The starting design is a 119-residue nanobody directed at YfaZ from a Gammaproteobacteria bacterium. Its CDR3 lies on a largely nonpolar patch of the target's strands, while CDR2 and the framework rest against neighbouring loops. All structures and changes in binding described here are computed from modelled interfaces, not measured.

Target sequence: MKTQNNLKTFKAALITSVVSLASPFALQAAELELALSNETAAAELIVDSSSIASGGADLRLGLLFTEDDDYLTSAGLLVRGAAVGERPIAFGLGAVLYYGNVDGVDANVGALALGFGLKYVIPGNTPIGLGGEFFFAPDITSFGDTDQLLDFRLRAEIDVLPSATAFIGYRGINAELSGGGDYDIDENIHLGIRFQF

Starting nanobody: QVKLQESGGGLVQPGESLTLSCAVSVRISDVIVMGWYRQAPGKQREMVASIFNDGTIYYLDSVKGRFTVSRDNTKNTVKLQMNSLKPEDTAIYYCNALPGAFPGRGGYWGQGTQVTVSS

Backbone model:
């Protein structure tokens, strides 16, 4: 049953989940991102998995809640980047598993997406990181009430403290829903901060 | 959880030299930017020198001509040669690395090495 308190319940679940993931074991090689837009609140926990997966990868766990009472969870494995050719651009590959719900039509979102990231650092006295990510799940790797999912980000970042990075960005998350057409779970500019523990 | 390791700090007299070194303590195939920052007591951390993998270098104005940064891309290490040291250079010096294409950069800052220039 959907209630008038669904957004409060999902926001409380976001806070509770973030606190649970910040356990002492999770904090040993972890970063926590928090991001807010006009319509969304998001948290991501990033854990260095190099001790588990040789070759250097990060595990990224995400939660996103919207004012439309949608939620989206994610778990991704992100291979750390390498310089691309002769240019100062880092390139990385990844896979992300999504699960969530679009409240207005009660559609379950499920997808396994593959994608990549690009990052360029503008040289200077205070380096500025510019980055983008693109993840796509075609129909064959989408499930539940989802036929396709796209998750796109652009971001600008600066370090504000030794253990804290501020960022501004845009995130577009689009799901093609079975019988319901395209739905934008997120299409907002956001501000955020990343803490390193 | 420190992924960077600084070395080479110490106590010196004005006019003397020190060489700081920083190596990434976990494997990274490439690092886009490496650099040195410092923090004196009661002050904000400031960039001293940075070096990009394409060879571009930036220095804080007050250290130009006295400090030289270099990078060994084979070993993913950065060095800071500090000449003609002054008491004003007294600070904790931190190594910084900006790795790869995604957030989640373990080992972003080192724990620091103390440089003290006695008066």
């Amino acid at each position: 049953m959907k209630t008038q308190n669904n957004l409060k319940t999902f926001k409380a679940a976001l806070i509770t989940s973030v606190v649970s993931l910040a356990s002492p074991f999770a904090l040993q090689a972890a970063e926590l991102e928090l991001a807010l837009s006009n319509e969304t609140a998001a948290a991501e926990l990033i854990v260095d998995s190099s001790s588990i997966a040789s070759g250097g990868a990060d595990l990224r766990l995400g939660l996103l809640f919207t004012e439309d009472d949608d939620y989206l969870t994610s778990a991704g494995l992100l291979v750390r980047g390498a310089a691309v050719g002769e240019r100062p651009i880092a390139f990385g590959l990844g896979a992300v598993l999504y699960y969530g719900n679009v409240d207005g039509v009660d559609a379950n979102v499920g997808a396994l997406a593959l994608g990549f990231g690009l990052k360029y650092v503008i040289p200077g006295n205070t380096p500025i990181g510019l980055g983008g990510e693109f993840f796509f799940a075609p129909d064959i790797t989408s499930f539940g009430d989802t036929d396709q999912l796209l998750d796109f980000r652009l971001r600008a970042e600066i370090d504000v403290l030794p253990s804290a990075t501020a960022f501004i960005g845009y995130r577009g998350i689009n799901a093609e829903l079975s019988g319901g057409g395209d739905y934008d779970i997120d299409e907002n500019i956001h501000l955020g901060i990343r803490f390193q523990f | 959880q420190v992924k960077l390791q600084e070395s080479g700090g110490g106590l010196v007299q004005p006019g003397e030299s020190l060489t700081l070194s920083c190596a990434v303590s976990v494997r990274i195939s490439d690092v886009i930017v490496m650099g040195w920052y410092r923090q004196a007591p009661g002050k904000q951390r400031e960039m001293v020198a940075s070096i990009f993998n394409d060879g571009t270098i930036y220095y804080l104005d007050s250290v130009k001509g006295r400090f030289t940064v270099s990078r060994d891309n084979t070993k993913n290490t950065v060095k800071l040669q500090m000449n003609s040291l002054k008491p004003e250079d007294t600070a904790i010096y931190y190594c910084n690395a900006l790795p790869g294409a995604f957030p989640g950069r373990g080992g972003y800052w080192g724990q620091g090495t103390q440089v003290t220039v006695s008066s």

Numbering runs sequentially along each chain and follows no antibody scheme. In CDR3, Ala101 sits on the target's Ala90, Phe91 and Leu118, and Phe102 covers a patch including Leu78, Leu93, Phe116 and Phe135. Ile32 of CDR1 meets the target's Ala90 and Val121, while Phe52 and Tyr58 of CDR2 lean on its Pro123. Framework Arg45 and Trp109 contact the target's Pro162. This design is the first lead.

Round 1, Arg105Asn/Tyr108His in CDR3, ranks level with the current lead. Arg105 only grazes the target's Glu31, Lys119 and Arg194, whereas asparagine hydrogen-bonds to Asp58 and, through its backbone, to Lys119. Histidine turns a faint contact with the target's Gln196 into packing and a hydrogen bond. These bonds bring no net gain, and the pair is set aside.

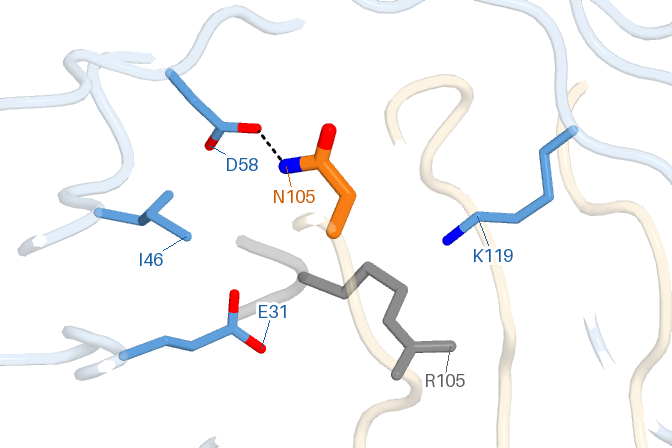
Arg105Asn near the target's Glu31, Ile46, Asp58 and Lys119, with the old binder overlaid on the new pose (old side chain gray, new orange, target blue). Each close-up shows one of several predicted models, with close polar atoms joined by dashes; a bond that most other predictions lack is treated as absent in the text.

In round 2, Tyr58Phe in CDR2 is predicted to be tolerated, with no gain. Tyrosine rests on the target's Pro123 and Gly124, but phenylalanine finds no lasting partner. Elsewhere, the backbone of binder Pro103 bonds to the target's Arg60, perhaps compensating. Tyrosine stays.

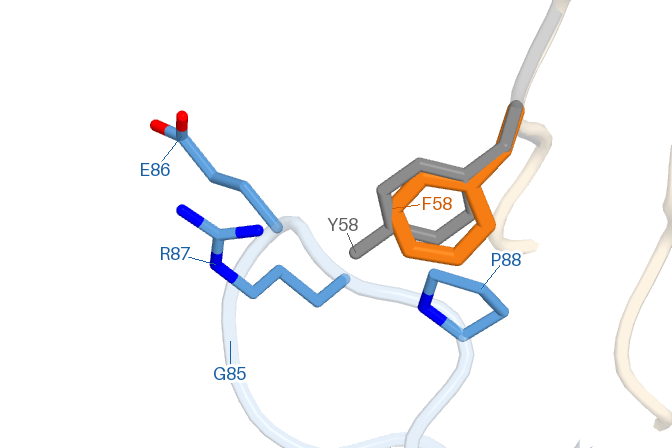
Tyr58Phe, overlaid, with the target's Gly85, Glu86, Arg87 and Pro88.

Round 3 brings Gly107Arg in CDR3, and predicted affinity rises. Glycine only brushes the target's Gln196, while arginine's backbone hydrogen-bonds to it. Replacing flexible glycine may steady the loop, though a backbone bond does not explain why arginine in particular suits. The change is carried forward.

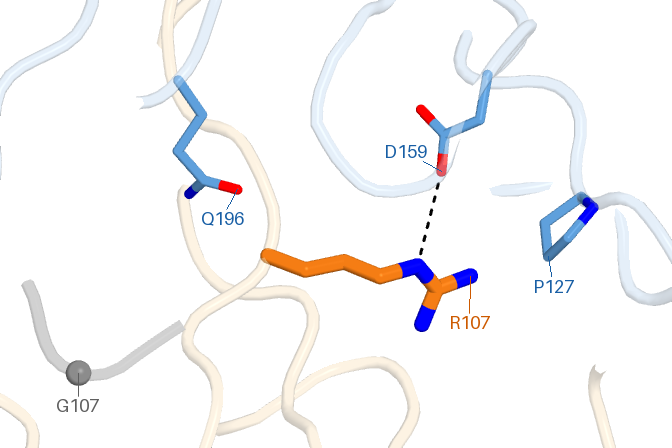
Gly107Arg, overlaid, with the target's Pro127, Asp159 and Gln196.

Round 4, Ile32Arg/Phe52Trp, ranks far lower. In the current lead, Ile32 in CDR1 lies against the target's Ala90, and Phe52 in CDR2 has no stable contact. The variant cannot be placed reliably on the target. A charge on a nonpolar patch or a bulkier ring could be responsible, and both changes are dropped.

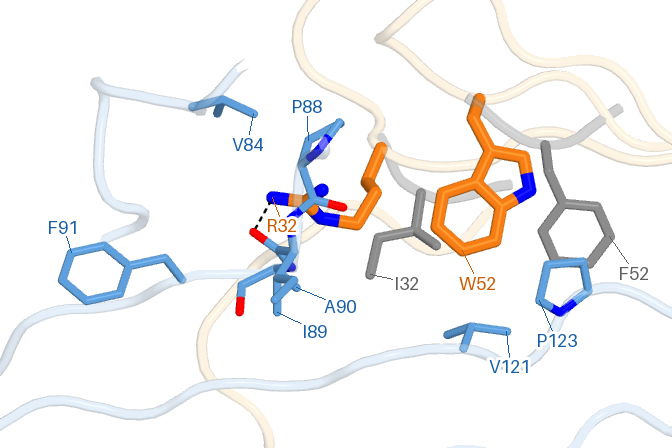
Ile32Arg/Phe52Trp with the target's Pro88, Ala90, Val121 and Pro123.

Gly106Thr, the CDR3 change of round 5, comes out ahead in the prediction. Threonine keeps glycine's backbone bond to the target's Glu31, adds another to Gln196, packs against that residue, and hydrogen-bonds to Thr165 and Arg194. A short hydroxyl-bearing side chain seems to suit these polar strand residues. Framework Tyr37 and Met47 also gain bonds to the target's Gly124–Asn125 loop. This becomes the current lead.

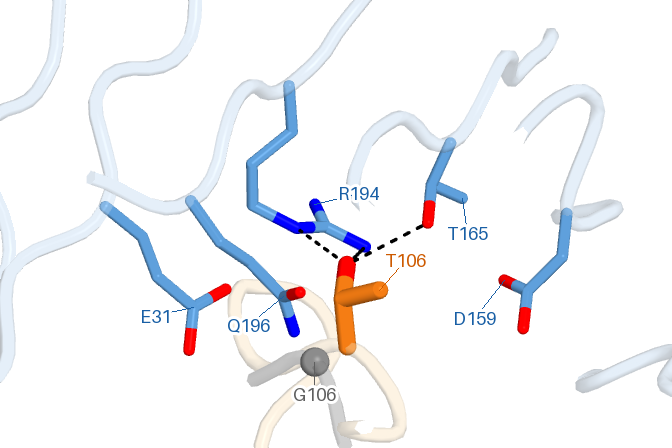
Gly106Thr with the target's Glu31, Asp159, Thr165, Arg194 and Gln196.

In round 6, Gly100Ala in CDR3 ranks lower. Glycine skims the target's Arg80 and Lys119, and alanine just as lightly touches Arg80, Gly81 and Ala90. Binder Tyr37 loses its loop contacts as other packing rearranges. The extra methyl may restrict a backbone shape that glycine allows, and glycine is retained.

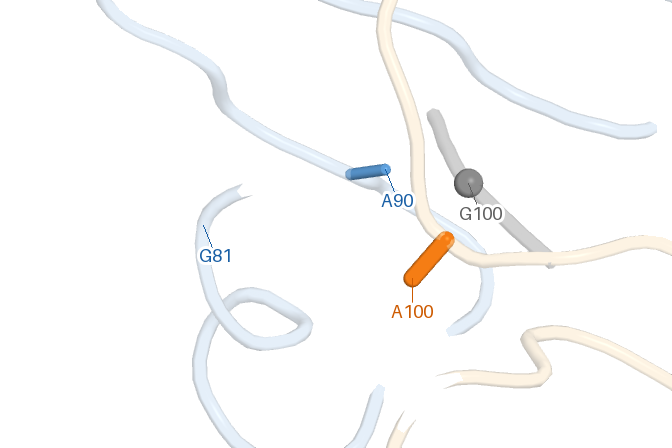
Gly100Ala, overlaid, with the target's Gly81 and Ala90.

Predicted affinity falls in round 7 with Arg107Lys. Lysine preserves the backbone bond to the target's Gln196 and adds a salt bridge to Asp159, but the pose shifts and binder Tyr37 leaves its loop. Positive charge alone is apparently not enough at this CDR3 position, so arginine remains.

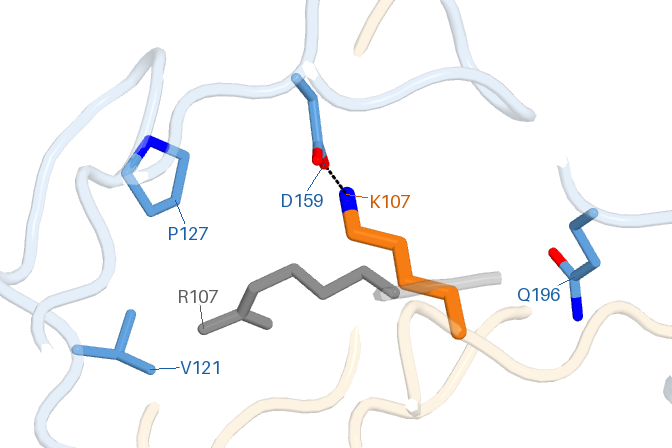
Arg107Lys with the target's Val121, Pro127, Asp159 and Gln196.

Round 8, Pro103Arg in CDR3, is predicted to be severely damaging. Proline sits on the target's Gly132, Glu133 and Arg155. Arginine instead forms salt bridges with Glu31 and Asp58, and the pose moves. Those acids already pair with binder Arg105 in the current lead, so competition and the loss of proline's rigidity may both matter. Proline is kept.

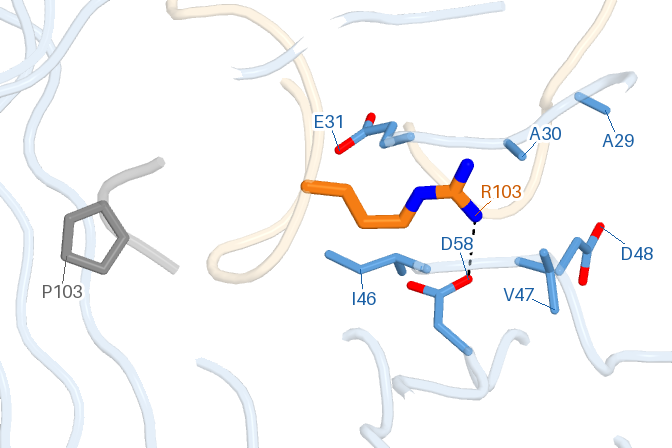
Pro103Arg, overlaid, with the target's Glu31, Ile46, Asp48 and Asp58.

With Leu98Phe in round 9, the design ranks far lower. This CDR3 leucine is only just in reach of the target's Lys119 and Val121, and phenylalanine merely brushes Lys119. Binder Tyr37 and Met47 lose their bonds to the target's Gly124–Asn125 loop. The direct contacts do not explain so large a drop, and the change is discarded.

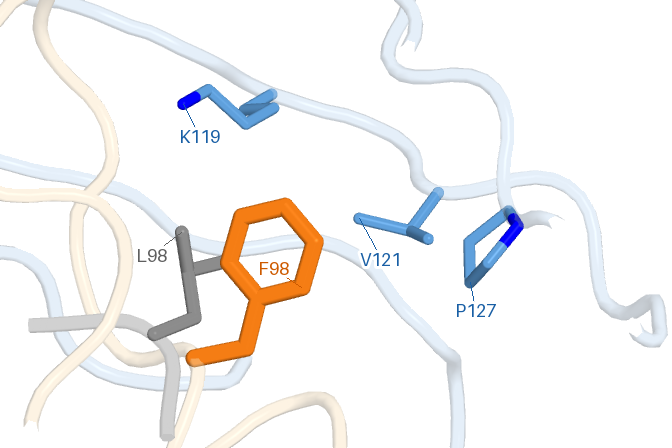
Leu98Phe with the target's Lys119, Val121 and Pro127.

Round 10, Arg105Ala, comes out behind in the prediction. In the current lead, this CDR3 arginine packs on the target's Ile46 and forms salt bridges with Glu31 and Asp58, despite the like charge of nearby Arg80. Alanine hardly reaches the surface, and new backbone bonds from binder Ala101 and Gly104 apparently cannot make up the loss. Arginine stays.

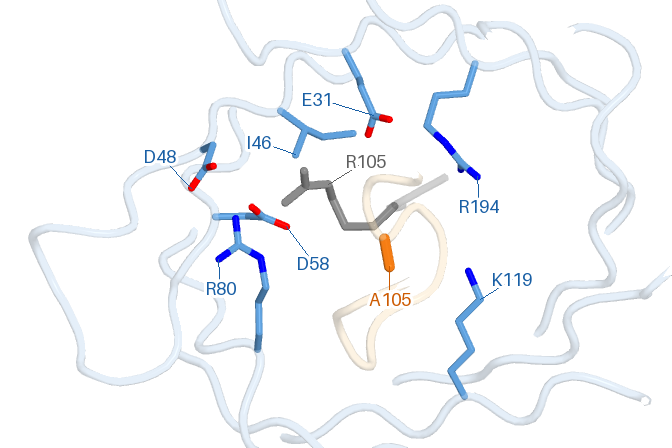
Arg105Ala with the target's Glu31, Ile46, Asp58 and Arg80.

In round 11, Thr56Ser/Pro99Ile is predicted to be advantageous. Serine in CDR2 gives up threonine's hydrogen bond to the backbone of the target's Gly85, and isoleucine in CDR3 loses proline's backbone bond to Arg80. The pose shifts, however: binder Asp30 packs on the target's Ala82 and pairs backbones with Ala83, while binder Ile32 gains Pro88. The benefit may lie in this reseating of CDR1, even though Tyr37 loses its contacts. Neither change can be credited alone, and both enter the current lead.

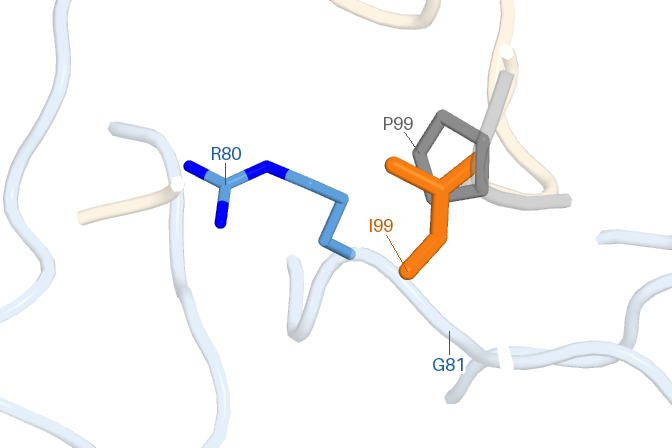
Pro99Ile, overlaid, with the target's Arg80 and Gly81.

Predicted affinity falls steeply in round 12 with Ala101Ser/Phe102Tyr in CDR3. Alanine pairs backbones with the target's Arg80 and packs on Ala90, Phe91 and Gly117, whereas serine bonds to Asp58 and rests on Arg80. Tyrosine abandons phenylalanine's seat on the target's Leu78, Leu93, Phe116 and Phe135, moving toward Gly131 and Gly132. Hydroxyls probably suit this nonpolar surface poorly, though their separate effects are unknown. Both changes are dropped.

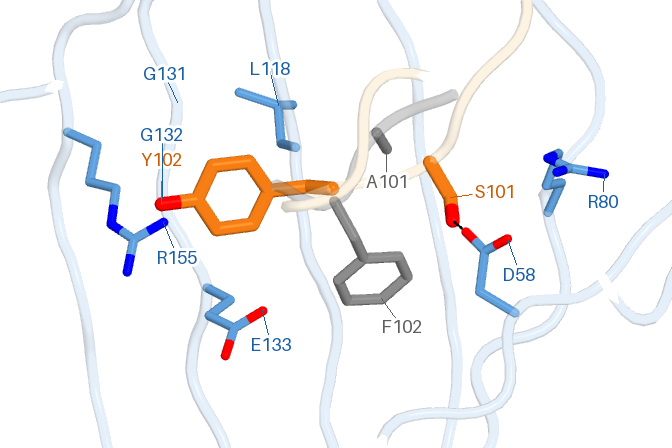
Ala101Ser/Phe102Tyr with the target's Asp58, Arg80, Leu118, Gly132 and Glu133.

Round 13 applies Gly100Ala to the current lead, and it ranks lower. Like glycine, alanine makes only glancing contact, here with the target's Ala90 and Lys119. Its binder neighbour Ala101 loses the backbone bond to the target's Arg80. A loss in both backgrounds suggests that the loop needs glycine's flexibility or small size, and glycine stays.

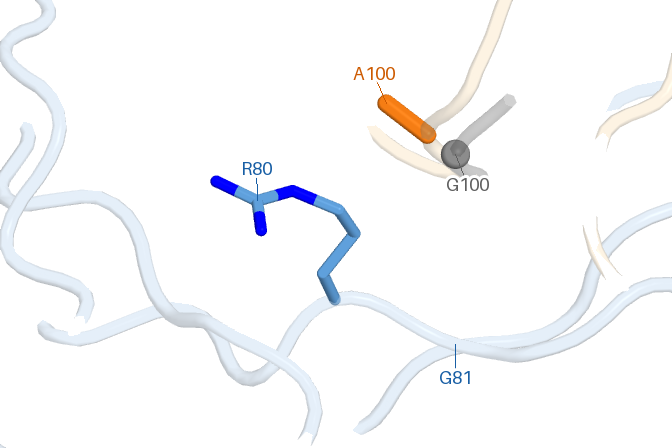
Gly100Ala with the target's Arg80 and Gly81.

Ala101Pro, in round 14, comes out behind in the prediction. Proline retains packing on the target's Ala90, Phe91 and Gly117 and adds Gly92 and Leu118, but the backbone bond to Arg80 disappears. Proline has no amide hydrogen to donate and constrains the chain, which may outweigh the extra packing. Alanine is retained.

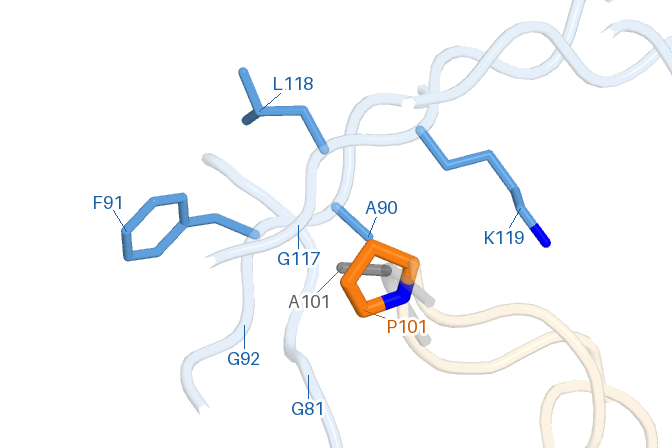
Ala101Pro with the target's Ala90, Phe91, Gly92, Gly117 and Leu118.

In round 15, Arg105Thr is predicted to be damaging. Arginine now lies along the target's Glu31 and Ile46–Asp48, bonds to the backbone of Ala29 and forms a salt bridge with Asp58. Threonine only grazes Glu31, and binder Asp30 and Ala101 lose their backbone pairings. Reach to Asp58 may be what counts, since the asparagine tolerated within round 1's pair also bonded there. Arginine remains.

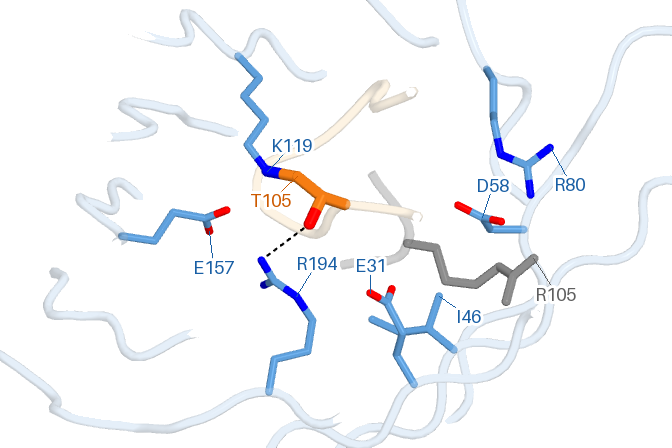
Arg105Thr with the target's Glu31, Ile46, Asp58 and Arg80.

Round 16, Phe52Tyr in CDR2, leaves predicted affinity about unchanged. Both rings rest on the target's Pro123, and tyrosine exchanges packing on Pro127 for a hydrogen bond to the backbone of Gly124. The trade appears even, so phenylalanine stays.

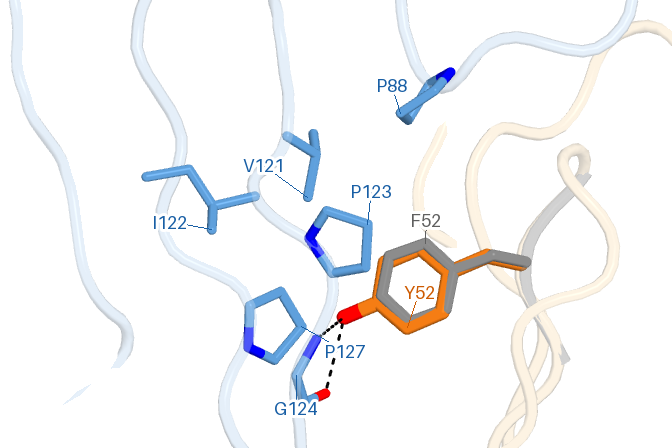
Phe52Tyr with the target's Val121, Pro123, Gly124 and Pro127.

Ile32Leu in CDR1, in round 17, ranks alongside the current lead. Leucine keeps the target's Pro88 and Ala90, swapping Val121 for Ala83 and Ile89. Either aliphatic shape seems to fit this nonpolar patch, and isoleucine is kept.

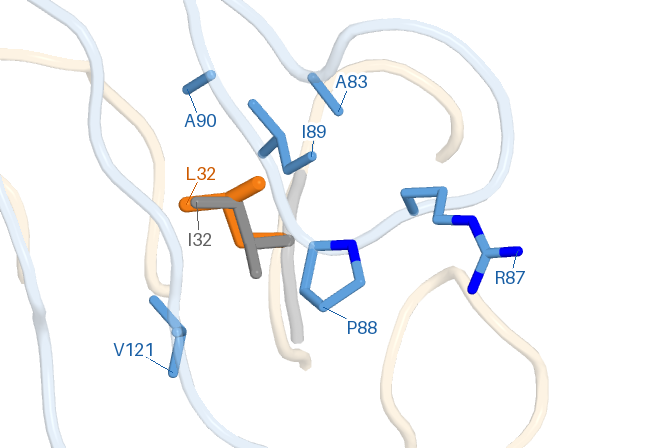
Ile32Leu with the target's Ala83, Pro88, Ile89, Ala90 and Val121.

The best design is the one from round 11, carrying Thr56Ser/Pro99Ile/Gly106Thr/Gly107Arg. It ranks far higher than the start, and its interface is predicted with confidence.

Final nanobody: QVKLQESGGGLVQPGESLTLSCAVSVRISDVIVMGWYRQAPGKQREMVASIFNDGSIYYLDSVKGRFTVSRDNTKNTVKLQMNSLKPEDTAIYYCNALIGAFPGRTRYWGQGTQVTVSS

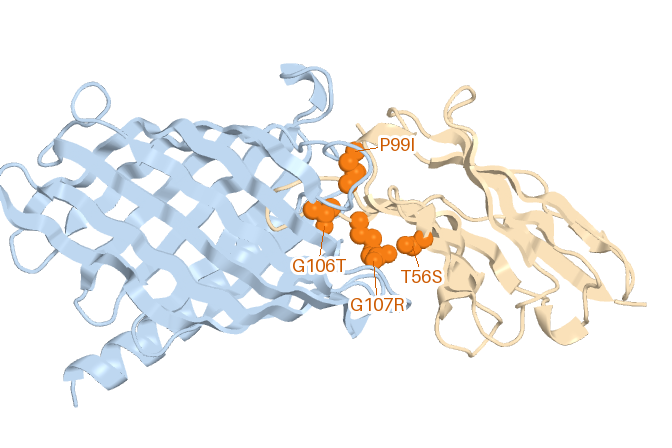
The final complex, target pale blue and binder pale orange, with side chains that differ from the start as orange spheres.

For this target, the predictions favor an interface carried by CDR3. They favor alanine at binder position 101, pairing backbones with the target's Arg80, and phenylalanine at 102 on the patch around Leu78, Phe116 and Phe135. Flanking Gly100 and Pro103 probably maintain the loop's shape. Arginine is preferred at binder position 105, reaching the target's Glu31 and Asp58, and at 107, where it ends up paired with Asp159. Threonine beats glycine at 106, although its early bonds are not evident in the final model.

At the edges, the predictions accept isoleucine or leucine at binder position 32 against the target's Pro88 and Ala90, and phenylalanine or tyrosine at 52 and 58. They favor serine at 56 with isoleucine at 99, tested only together. They argue against phenylalanine at 98, alanine at 100, proline at 101, arginine at 103, short side chains at 105, lysine at 107, and the pairs Ile32Arg/Phe52Trp and Ala101Ser/Phe102Tyr. New salt bridges that come with a displaced pose are not favored over the existing fit.